The target is the DUF2922 domain-containing protein from Tepidibacillus, and the binder is a nanobody. Residues are numbered sequentially along each chain.

Target sequence: MTVKTLELIFQTAEGKNATISIPDPVEPLDPAIVNQVMAQIVTKNIFQFTSGEIVAAVSARTIERTVTDIALA

Starting binder, the first baseline: QVQLVESGGGLVQTGDSLRLSCAASGRTSSVPTMGWFRQAPGKERELVAAIDWYLGLAYYADFAKGRFTISRDNAKNMLYLRMSSLKPEDTAVYYCAASTDLVPSPRPGEYDYWGQGTQVTVSS

Here is the predicted structure of the unmutated complex.
């Protein structure tokens, strides 16, 4: 079983990184669309973190985890 | 132009579950963000949840977290809201809304298209 998560990484006003996680993201991922979404998140500033408002996009990545059971007879 | 038609509302009891549906038609590719708002009598319209088409980024109001799940079927142009553990304070008209923005928002003024609403009534 493979599980994918898209992580959008931002810098906050206090200079710390903050992550918005999207489980089971809609694929295929278009880097241009990801970039546009991140820019709008910065502009709209609707996500709140203890380290302050989002001020910049930093990076985006996918994390893939695969679990394969070993059959025990 | 985008048309939104809600369905699935009704009268239920405290603790029940209910699934609302919203059928979108027209130029639906132009509205990558859709969501559910609700309005009780004498109150302002408030976000329940919204989700974007391209990434699946969802945004939930605090009262909805853990009880409600938003989902979208892109092939059928359907938006769903699954509501569980319903309470009398969830009684409201629920509206489907759509936006040309790429990111969900709690602000009703950022949504360009609205449905007619569907009544949900939760009795004690």
């Amino acid at each position: 079983m493979t599980v994918k998560t898209l992580e959008l990484i931002f810098q906050t006003a206090e200079g710390k990184n903050a992550t918005i996680s999207i489980p089971d993201p809609v694929e295929p991922l278009d880097p241009a669309i990801v970039n546009q979404v991140m820019a709008q998140i910065v502009t709209k500033n609707i996500f709140q973190f203890t380290s302050g408002e989002i001020v910049a996009a930093v990076s985006a990545r996918t994390i893939e985890r695969t679990v394969t059971d070993i059959a025990l007879a | 132009q985008v048309q939104l038609v809600e369905s699935g509302g009704g009268l239920v009891q405290t603790g029940d579950s209910l699934r609302l549906s919203c059928a979108a038609s027209g130029r639906t590719s132009s509205v990558p963000t859709m969501g559910w708002f609700r309005q009780a009598p004498g109150k302002e319209r408030e976000l329940v949840a919204a989700i974007d088409w391209y990434l699946g980024l969802a945004y939930y109001a605090d009262f909805a977290k853990g009880r409600f799940t938003i989902s979208r079927d892109n092939a059928k142009n359907m938006l769903y809201l699954r509501m569980s553990s319903l309470k009398p304070e969830d009684t409201a008209v629920y509206y489907c809304a759509a936006s040309t923005d790429l990111v969900p928002s709690p602000r009703p003024g950022e949504y360009d298209y609205w449905g007619q609403g569907t009544q949900v009534t939760v009795s004690s």

The structures here are computed models, and every statement about binding is a computational prediction, not a measurement.

## Trial 1: Leu55Phe/Asp101Phe

Two changes go in together. Leu55, in CDR2 of the binder, packs against the target's Leu6, Ile22, Val34 and Val37, and its backbone hydrogen-bonds to the backbone of Val26. Asp101, in CDR3, lies against the target's Lys44 and forms a salt bridge with it.

The Leu55Phe/Asp101Phe variant is predicted to bind the target less avidly than the baseline, which stays unchanged.

Phe55 keeps all of Leu55's contacts and adds Leu29 and Ile33. Phe101 still lies against Lys44, but an uncharged ring cannot form the salt bridge. Nearby, Leu57 loses Ile41 and the backbone of Val103 loses its hydrogen bond to Gln40. The lost charge pair is a plausible cause, though the trial cannot separate the two changes.

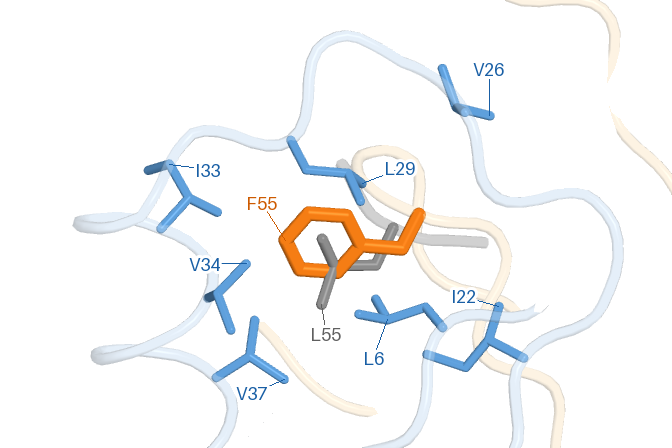
Leu55Phe, with the old side chain in gray, the new one in orange and target residues Leu6, Ile22, Val26, Leu29, Ile33, Val34 and Val37 in blue. These views use one predicted model apiece and draw its polar contacts as dashes; some don't hold up in repeat predictions, and the text doesn't count them.

## Trial 2: Tyr54Trp/Pro104Ala

Tyr54, in CDR2, packs on Ile33, on a helix of the target. Pro104, in CDR3, only grazes the target's Ile46.

Re: Tyr54Trp/Pro104Ala on this binder, the prediction is that it holds the target more loosely. The baseline stays.

Trp54 still packs on Ile33, and Ala104 makes only slight contact with Lys44 and Ile46. The listed contacts hardly differ, so they do not explain the loss, and neither change can be singled out.

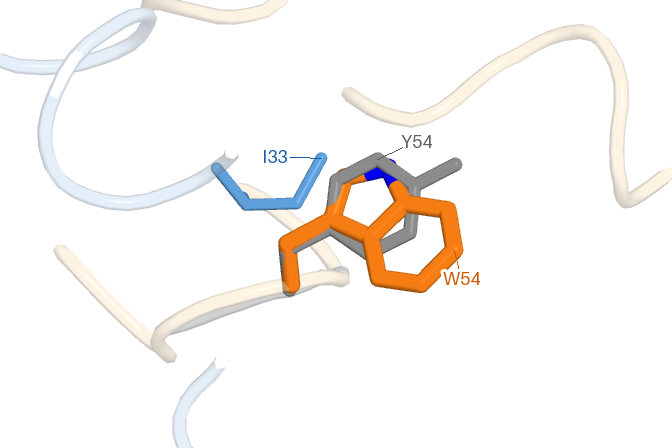
Tyr54Trp beside the target's Ile33.

## Trial 3: Val103Asn/Pro106Leu

Both changes are in CDR3. Val103 packs among the target's Val37, Gln40, Ile41 and Lys44, while its backbone hydrogen-bonds to Gln40. Pro106 packs on Ile46, in a target loop.

Variant Val103Asn/Pro106Leu behaves, in prediction, as a compromised binder. It is not carried forward.

The model gives no trustworthy placement for either new side chain, so there are no new contacts to read. One reasonable inference is that polar Asn103 is a poor substitute for Val103 beside Val37 and Ile41. What Leu106 contributes remains unknown.

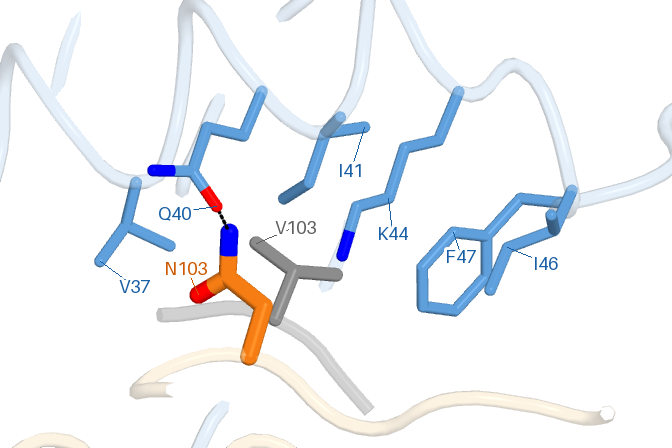
Val103Asn, with target residues Val37, Gln40, Ile41, Lys44, Ile46 and Phe47.

## Trial 4: Thr100Ser/Arg107Asp

Two more CDR3 positions change. Thr100 has no lasting contact with the target. Arg107 lightly brushes Lys44 and Ile46.

Provided Thr100Ser/Arg107Asp is present, the binder's grip on the target is expected to stay as it is. The baseline is kept.

Ser100 is as far from the action as Thr100, and Asp107 makes no steady contact either. Little contact is lost because there was little to begin with, which probably accounts for the flat result.

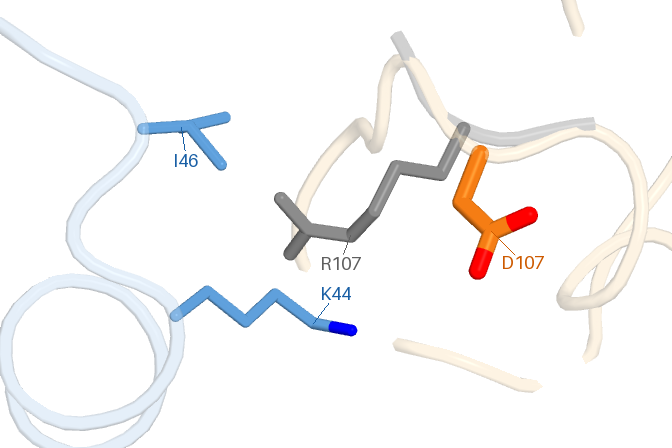
Arg107Asp near the target's Lys44 and Ile46.

## Trial 5: Leu57Ile/Asp101Tyr

Leu57, in CDR2, sits in a greasy patch of the target formed by Ile22, Ile41 and Phe47. Asp101 is again the partner of Lys44.

The Leu57Ile/Asp101Tyr variant's predicted affinity for the target decreases, and the baseline stands.

Ile57 keeps Ile22 and Phe47 but loses Ile41. Tyr101 lies against Lys44 without a salt bridge. Two backbone hydrogen bonds also disappear: Leu55 to Val26, and Val103 to Gln40. As with Phe101, a neutral aromatic residue cannot replace the negative charge opposite Lys44. That may be part of the cause, but Leu57Ile is also present.

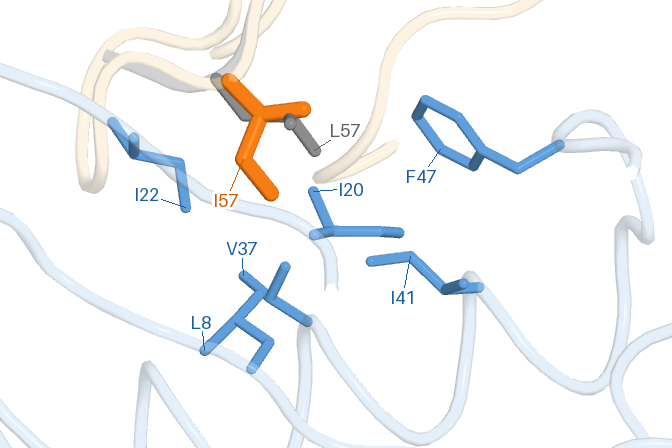
Leu57Ile, with target residues Leu8, Ile20, Ile22, Val37, Ile41 and Phe47.

## Trial 6: Pro32Lys

This is a single change in CDR1, at a position where Pro32 has no steady contact with the target.

The Pro32Lys variant is predicted to bind the target about as well as the baseline, so the baseline does not move.

Lys32 makes no steady contact either. The differences lie elsewhere: Tyr54 now packs on Val26 and its side chain hydrogen-bonds to the backbone of Asp30, while Leu55 loses Val34 and its backbone bond to Val26. These gains and losses may roughly cancel.

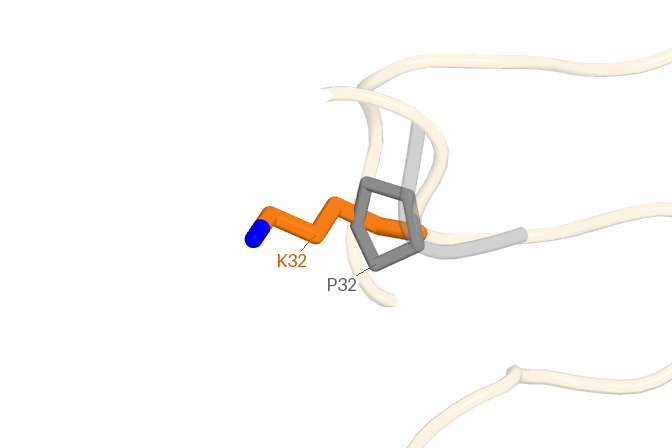
Pro32Lys, where no target residue is close enough to be drawn.

## Trial 7: Arg107Asp

Here Arg107Asp is tested without Thr100Ser. The old Arg107 has only its faint contact with Lys44 and Ile46.

Re: Arg107Asp on this binder, the prediction is that it binds the target just as the baseline does. The baseline remains in place.

Asp107 has no steady contact. Reversing the charge here appears to cost nothing, probably because the side chain was never firmly engaged. Being close to Lys44 is evidently not enough to make an acidic residue useful.

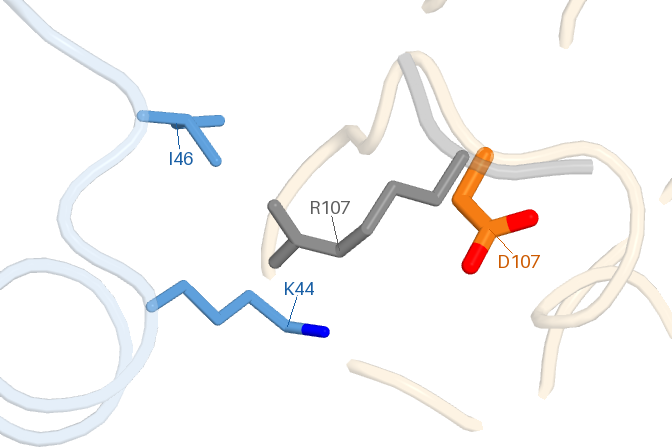
Arg107Asp on its own, near the target's Lys44 and Ile46.

## Trial 8: Tyr59Phe

Tyr59, in CDR2, packs on Phe47 in a loop of the target. The change to Phe removes only the hydroxyl group and keeps the ring.

Variant Tyr59Phe behaves, in prediction, as a binder equivalent to the baseline, which is retained.

Phe59 still packs on Phe47 and also reaches Ile46. The ring seems to do the work here, and the hydroxyl appears dispensable.

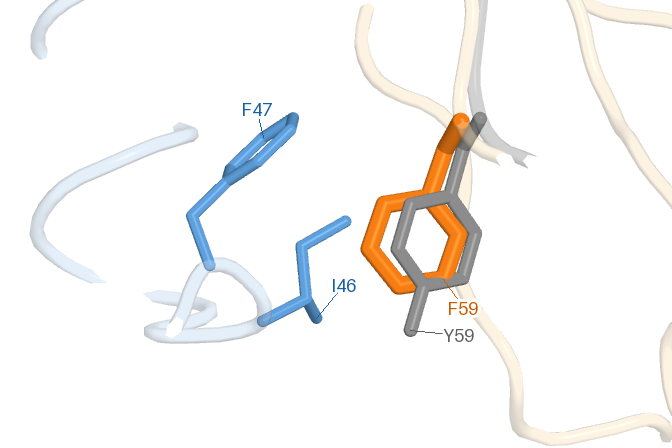
Tyr59Phe against the target's Ile46 and Phe47.

## Trial 9: Leu57Trp/Val103Ser

Leu57 fills its patch between Ile22, Ile41 and Phe47. Val103 packs on Val37, Gln40, Ile41 and Lys44, with its backbone bonded to Gln40.

Provided Leu57Trp/Val103Ser is present, the binder's hold on the target is predicted to loosen. The baseline is unchanged.

Trp57 keeps Leu57's contacts and adds Ile20. Ser103 keeps the backbone hydrogen bond to Gln40 but loses all of Val103's packing. Around them, Leu55 loses Val34, Asp101 loses its packing on Lys44, and Leu102 loses Gln40. Ser is small and polar, so lost greasy contact at 103 is a likely contributor, although the effect of Trp57 is not isolated.

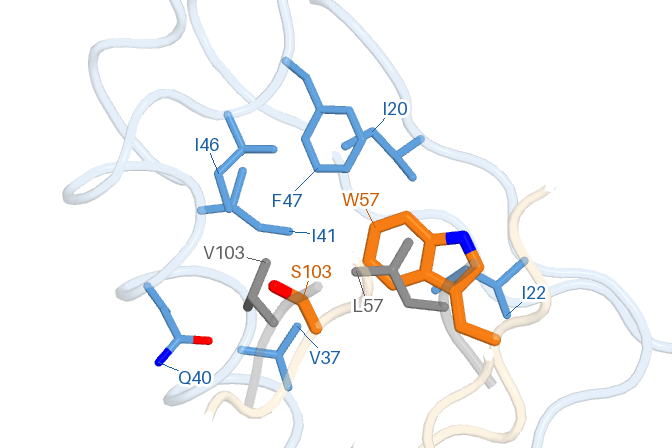
Leu57Trp and Val103Ser, with target residues Ile20, Ile22, Val37, Gln40, Ile41, Ile46 and Phe47.

## Trial 10: Leu102Phe/Pro104Lys

Leu102, in CDR3, packs on Gln36, Val37 and Gln40 along the target's helix, and its backbone hydrogen-bonds to Gln40. Pro104 barely reaches Ile46.

The Leu102Phe/Pro104Lys variant's predicted affinity for the target falls sharply. The baseline carries on.

Neither Phe102 nor Lys104 has a placement that can be trusted, so the contacts offer no explanation. The larger Phe ring may not fit where Leu102 sits, but Lys104 could equally be at fault.

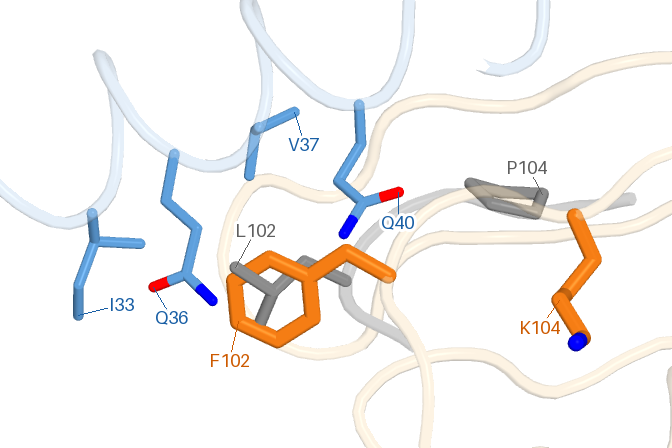
Leu102Phe and Pro104Lys, with target residues Ile33, Gln36, Val37 and Gln40.

## Trial 11: Leu57Phe

Position 57 now changes alone. The residue replaced is Leu57, packed on Ile22, Ile41 and Phe47.

The Leu57Phe variant is likely, by prediction, to bind the target about as well as the baseline. The baseline still has Leu57.

Phe57 holds Ile22 and Phe47, and exchanges Ile41 for Ile20. The side chain of Arg107 gains a hydrogen bond to the backbone of Lys44, while Leu55 loses Val34. A nonpolar ring seems to suit this greasy patch about as well as Leu does.

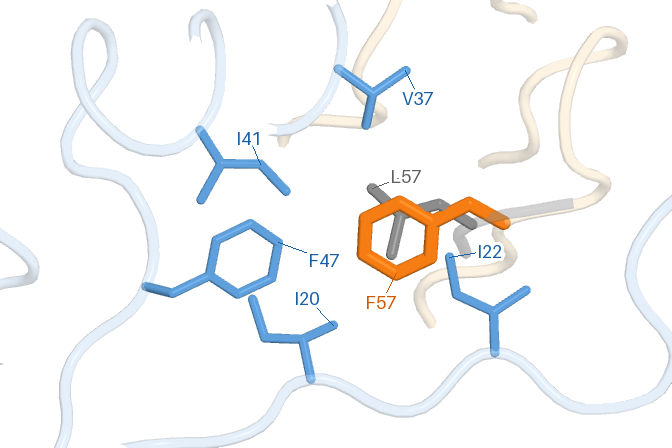
Leu57Phe, with target residues Ile20, Ile22, Val37, Ile41 and Phe47.

## Trial 12: Asp52Gln

Asp52, in CDR2, has no steady contact with the target. The change removes its negative charge and leaves a slightly longer, neutral, polar side chain.

Re: Asp52Gln on this binder, the prediction is that it binds the target more tightly. Asp52Gln is carried forward, and the baseline now has Gln52.

Gln52 just touches Val37. Tyr54 gains packing on Val26, and its side chain gains a hydrogen bond to the backbone of Asp30. There are losses too: Leu55 gives up Ile22 and its backbone bond to Val26, and Val103 gives up its backbone bond to Gln40. A neutral side chain may simply sit more comfortably near Val37 than a charged one.

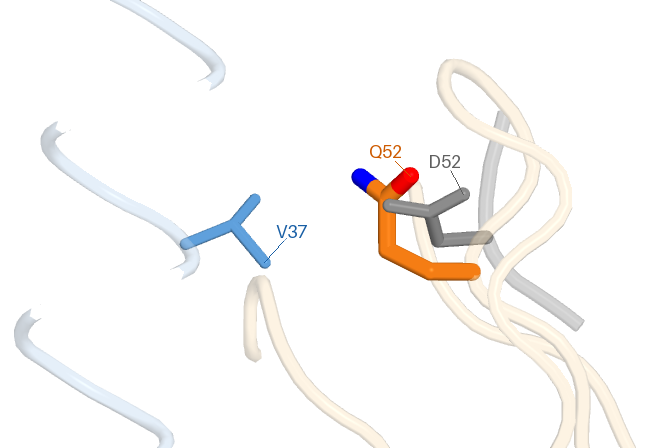
Asp52Gln beside the target's Val37.

## Trial 13: Leu57Tyr

Leu57 still packs on Ile22, Ile41 and Phe47 in the new baseline. Tyr resembles the Phe of trial 11, plus a hydroxyl.

Variant Leu57Tyr behaves, in prediction, as a badly compromised binder. The baseline keeps Leu57.

The model offers no reliable placement for Tyr57. Since Phe57 was tolerated, though on the earlier baseline, the polar hydroxyl is a reasonable suspect in such a greasy patch.

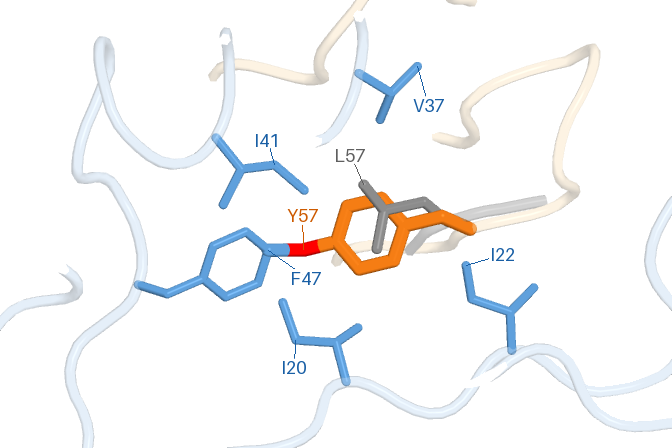
Leu57Tyr, with target residues Ile20, Ile22, Val37, Ile41 and Phe47.

## Trial 14: Leu55Ile/Leu102Ser

Leu55 now packs on Val34 and Val37. Leu102 packs on Gln36, Val37 and Gln40. Both residues become smaller or differently branched, and Ser102 is also polar.

Provided Leu55Ile/Leu102Ser is present, the binder's hold on the target is predicted to loosen greatly. Neither change is adopted.

Ile55 packs on Ile22 and Val37 but misses Val34. Ser102 forms a hydrogen bond with Gln40 but loses the packing. Tyr54 also loses Val26, and Val103 loses Lys44. One hydrogen bond probably does not repay the lost greasy surface at 102, though the share due to Ile55 is unknown.

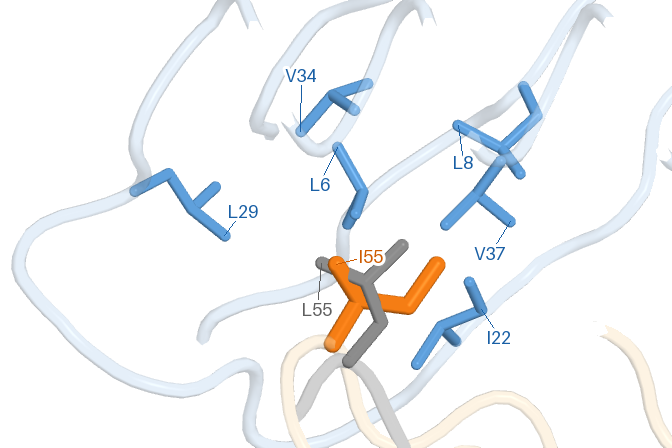
Leu55Ile, with target residues Leu6, Leu8, Ile22, Leu29, Val34 and Val37.

## Trial 15: Tyr54Met/Leu57Tyr

In this baseline Tyr54 is well engaged: it packs on Val26, Asp30 and Ile33, and its side chain hydrogen-bonds to the backbones of Pro28 and Asp30. Leu57 remains in its patch.

The Tyr54Met/Leu57Tyr variant's affinity for the target is predicted to decrease. The baseline holds its place.

Met54 keeps only Ile33. Tyr57, placed this time, packs on Ile20, Ile22 and Phe47. Leu55 gains Ile22, Ile33 and a backbone bond to Val26, yet this does not rescue the design. Met cannot replace Tyr54's hydrogen bonds, which may matter, but Tyr57 did poorly by itself as well.

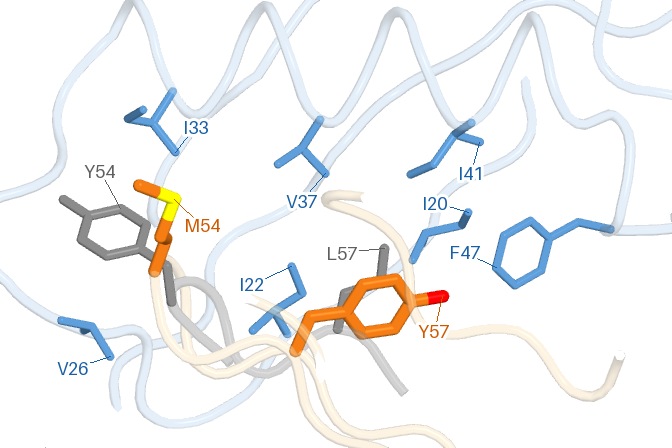
Tyr54Met and Leu57Tyr, with target residues Ile20, Ile22, Val26, Ile33, Val37, Ile41 and Phe47.

## Trial 16: Tyr54Asp/Tyr59Ser

Both changes remove an aromatic ring from CDR2. Tyr54 has the contacts just described, and Tyr59 packs on Ile46 and Phe47.

The Tyr54Asp/Tyr59Ser variant is predicted to bind the target far less avidly than the baseline, which is kept.

Asp54 retains only Ile33, Ser59 has no steady contact, and Leu57 loses Ile41. Small polar or charged side chains cannot cover the greasy surface that the two rings covered. That fits the large drop, without dividing it between the positions.

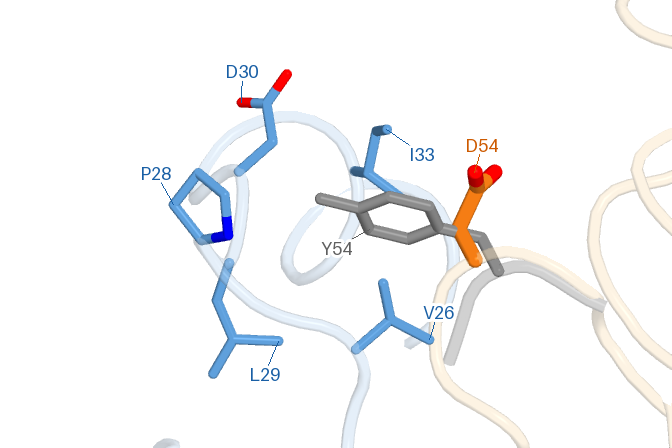
Tyr54Asp, with target residues Val26, Pro28, Leu29, Asp30 and Ile33.

## Trial 17: Ser105Gly

Ser105, in CDR3, makes only marginal contact with Lys44. The change removes its side chain.

Re: Ser105Gly on this binder, the prediction is a tighter hold on the target. Ser105Gly joins Asp52Gln in the baseline.

Gly105 lightly touches Lys44 and Ile46, while Val103 loses its packing on Lys44. On contacts alone, no gain would be expected, so the reason stays open.

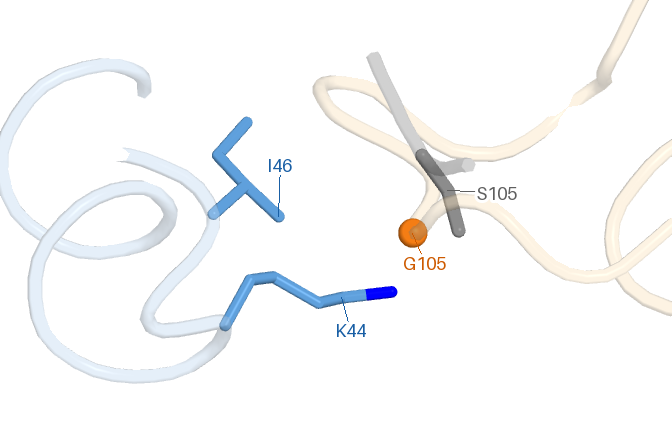
Ser105Gly near the target's Lys44 and Ile46.

## Trial 18: Val103Leu/Pro106Phe

In the current baseline Val103 packs on Val37 and Gln40, and its backbone hydrogen-bonds to Lys44. Pro106 has no steady contact. Both changes bring in larger nonpolar side chains.

Variant Val103Leu/Pro106Phe behaves, in prediction, as an improved binder. Both changes enter the baseline.

Leu103 packs on Gln40, Ile41 and Ile46 and keeps the backbone bond to Lys44, though it gives up Val37. Phe106 packs on Ile46. Glu110 loses its salt bridge with Lys44, so the gain comes despite that loss. More nonpolar surface around Ile46 is the likely reason, with credit shared between the two changes.

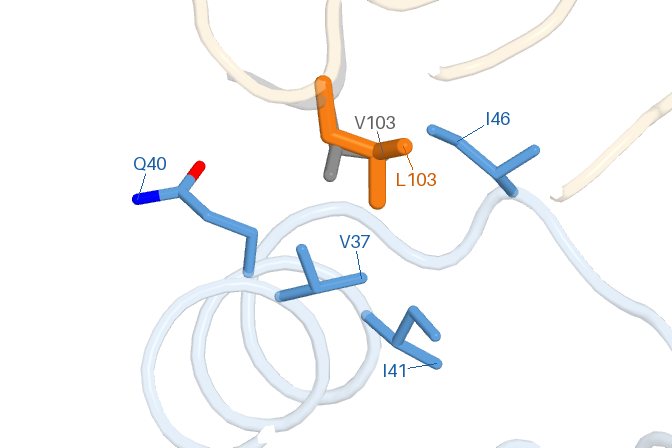
Val103Leu, with target residues Val37, Gln40, Ile41 and Ile46.

## Trial 19: Thr28Ile

Thr28, in CDR1, has no steady contact with the target. Ile replaces a polar side chain with a greasy one.

Provided Thr28Ile is present, the binder's hold on the target is expected to remain the same. Thr28 stays in the baseline.

Ile28 makes no steady contact either. A greasy side chain can help only where it meets the target, which probably explains the flat result.

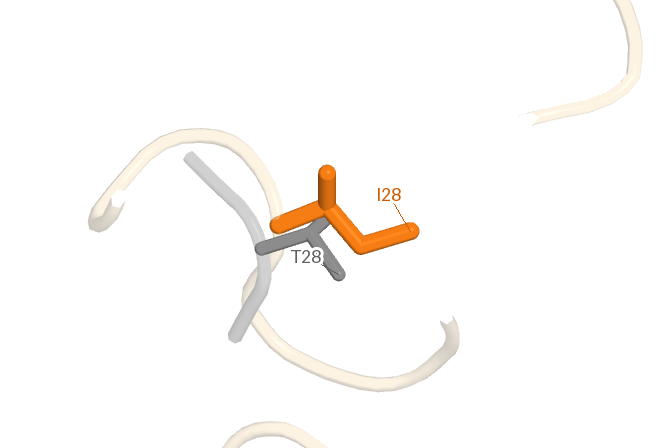
Thr28Ile, where no target residue is close enough to be drawn.

## The final design

The best design is the baseline after trial 18, carrying Asp52Gln, Val103Leu, Ser105Gly and Pro106Phe. It is predicted to bind far better than the starting binder.

Final binder: QVQLVESGGGLVQTGDSLRLSCAASGRTSSVPTMGWFRQAPGKERELVAAIQWYLGLAYYADFAKGRFTISRDNAKNMLYLRMSSLKPEDTAVYYCAASTDLLPGFRPGEYDYWGQGTQVTVSS

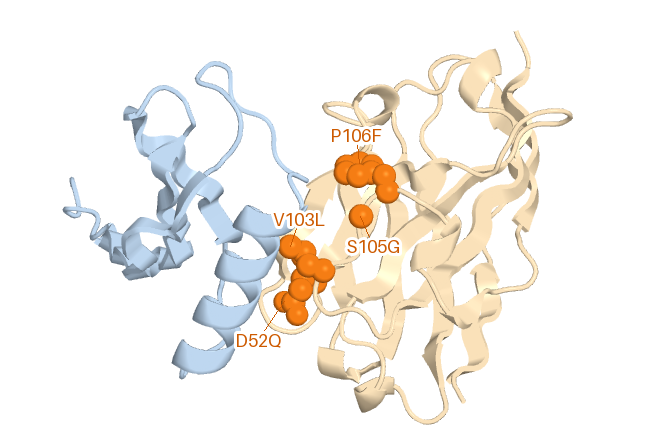
The whole final complex, with the target in pale blue, the binder in pale orange and the side chains that differ from the start as orange spheres.

## What this target wants from a binder

The predictions favor a mostly greasy CDR2 and CDR3 surface, laid against the target's helix from Ile33 to Lys44, the strand residue Ile22, and the loop residues Ile46 and Phe47.

In CDR2, position 57 wants a nonpolar side chain: Leu and Phe do equally well, whereas Tyr fares badly alone and in company. Ile and Trp appear only in weaker pairs, so their own effects are uncertain. Position 59 wants an aromatic ring, with or without a hydroxyl. Tyr54 and Leu55 are best kept, since every variant containing a replacement there is predicted to be weaker, though always alongside a second change. At 52, neutral Gln is preferred to Asp.

In CDR3, Asp101 is worth keeping for its salt bridge with Lys44; Phe and Tyr lose it, again in paired trials. Leu102 also looks worth keeping, as both pairs that replace it drop sharply. Position 103 seems to want a nonpolar side chain: Leu appears in a better pair, Asn and Ser in worse ones. Phe106 is favored together with Leu103, and Gly105 is favored for reasons the contacts do not show.

What to avoid is polar or charged chemistry facing the greasy patches, and loss of the negative charge opposite Lys44. Positions 28, 32 and 107 tolerate the single changes tried, so effort is better spent where side chains truly meet the target.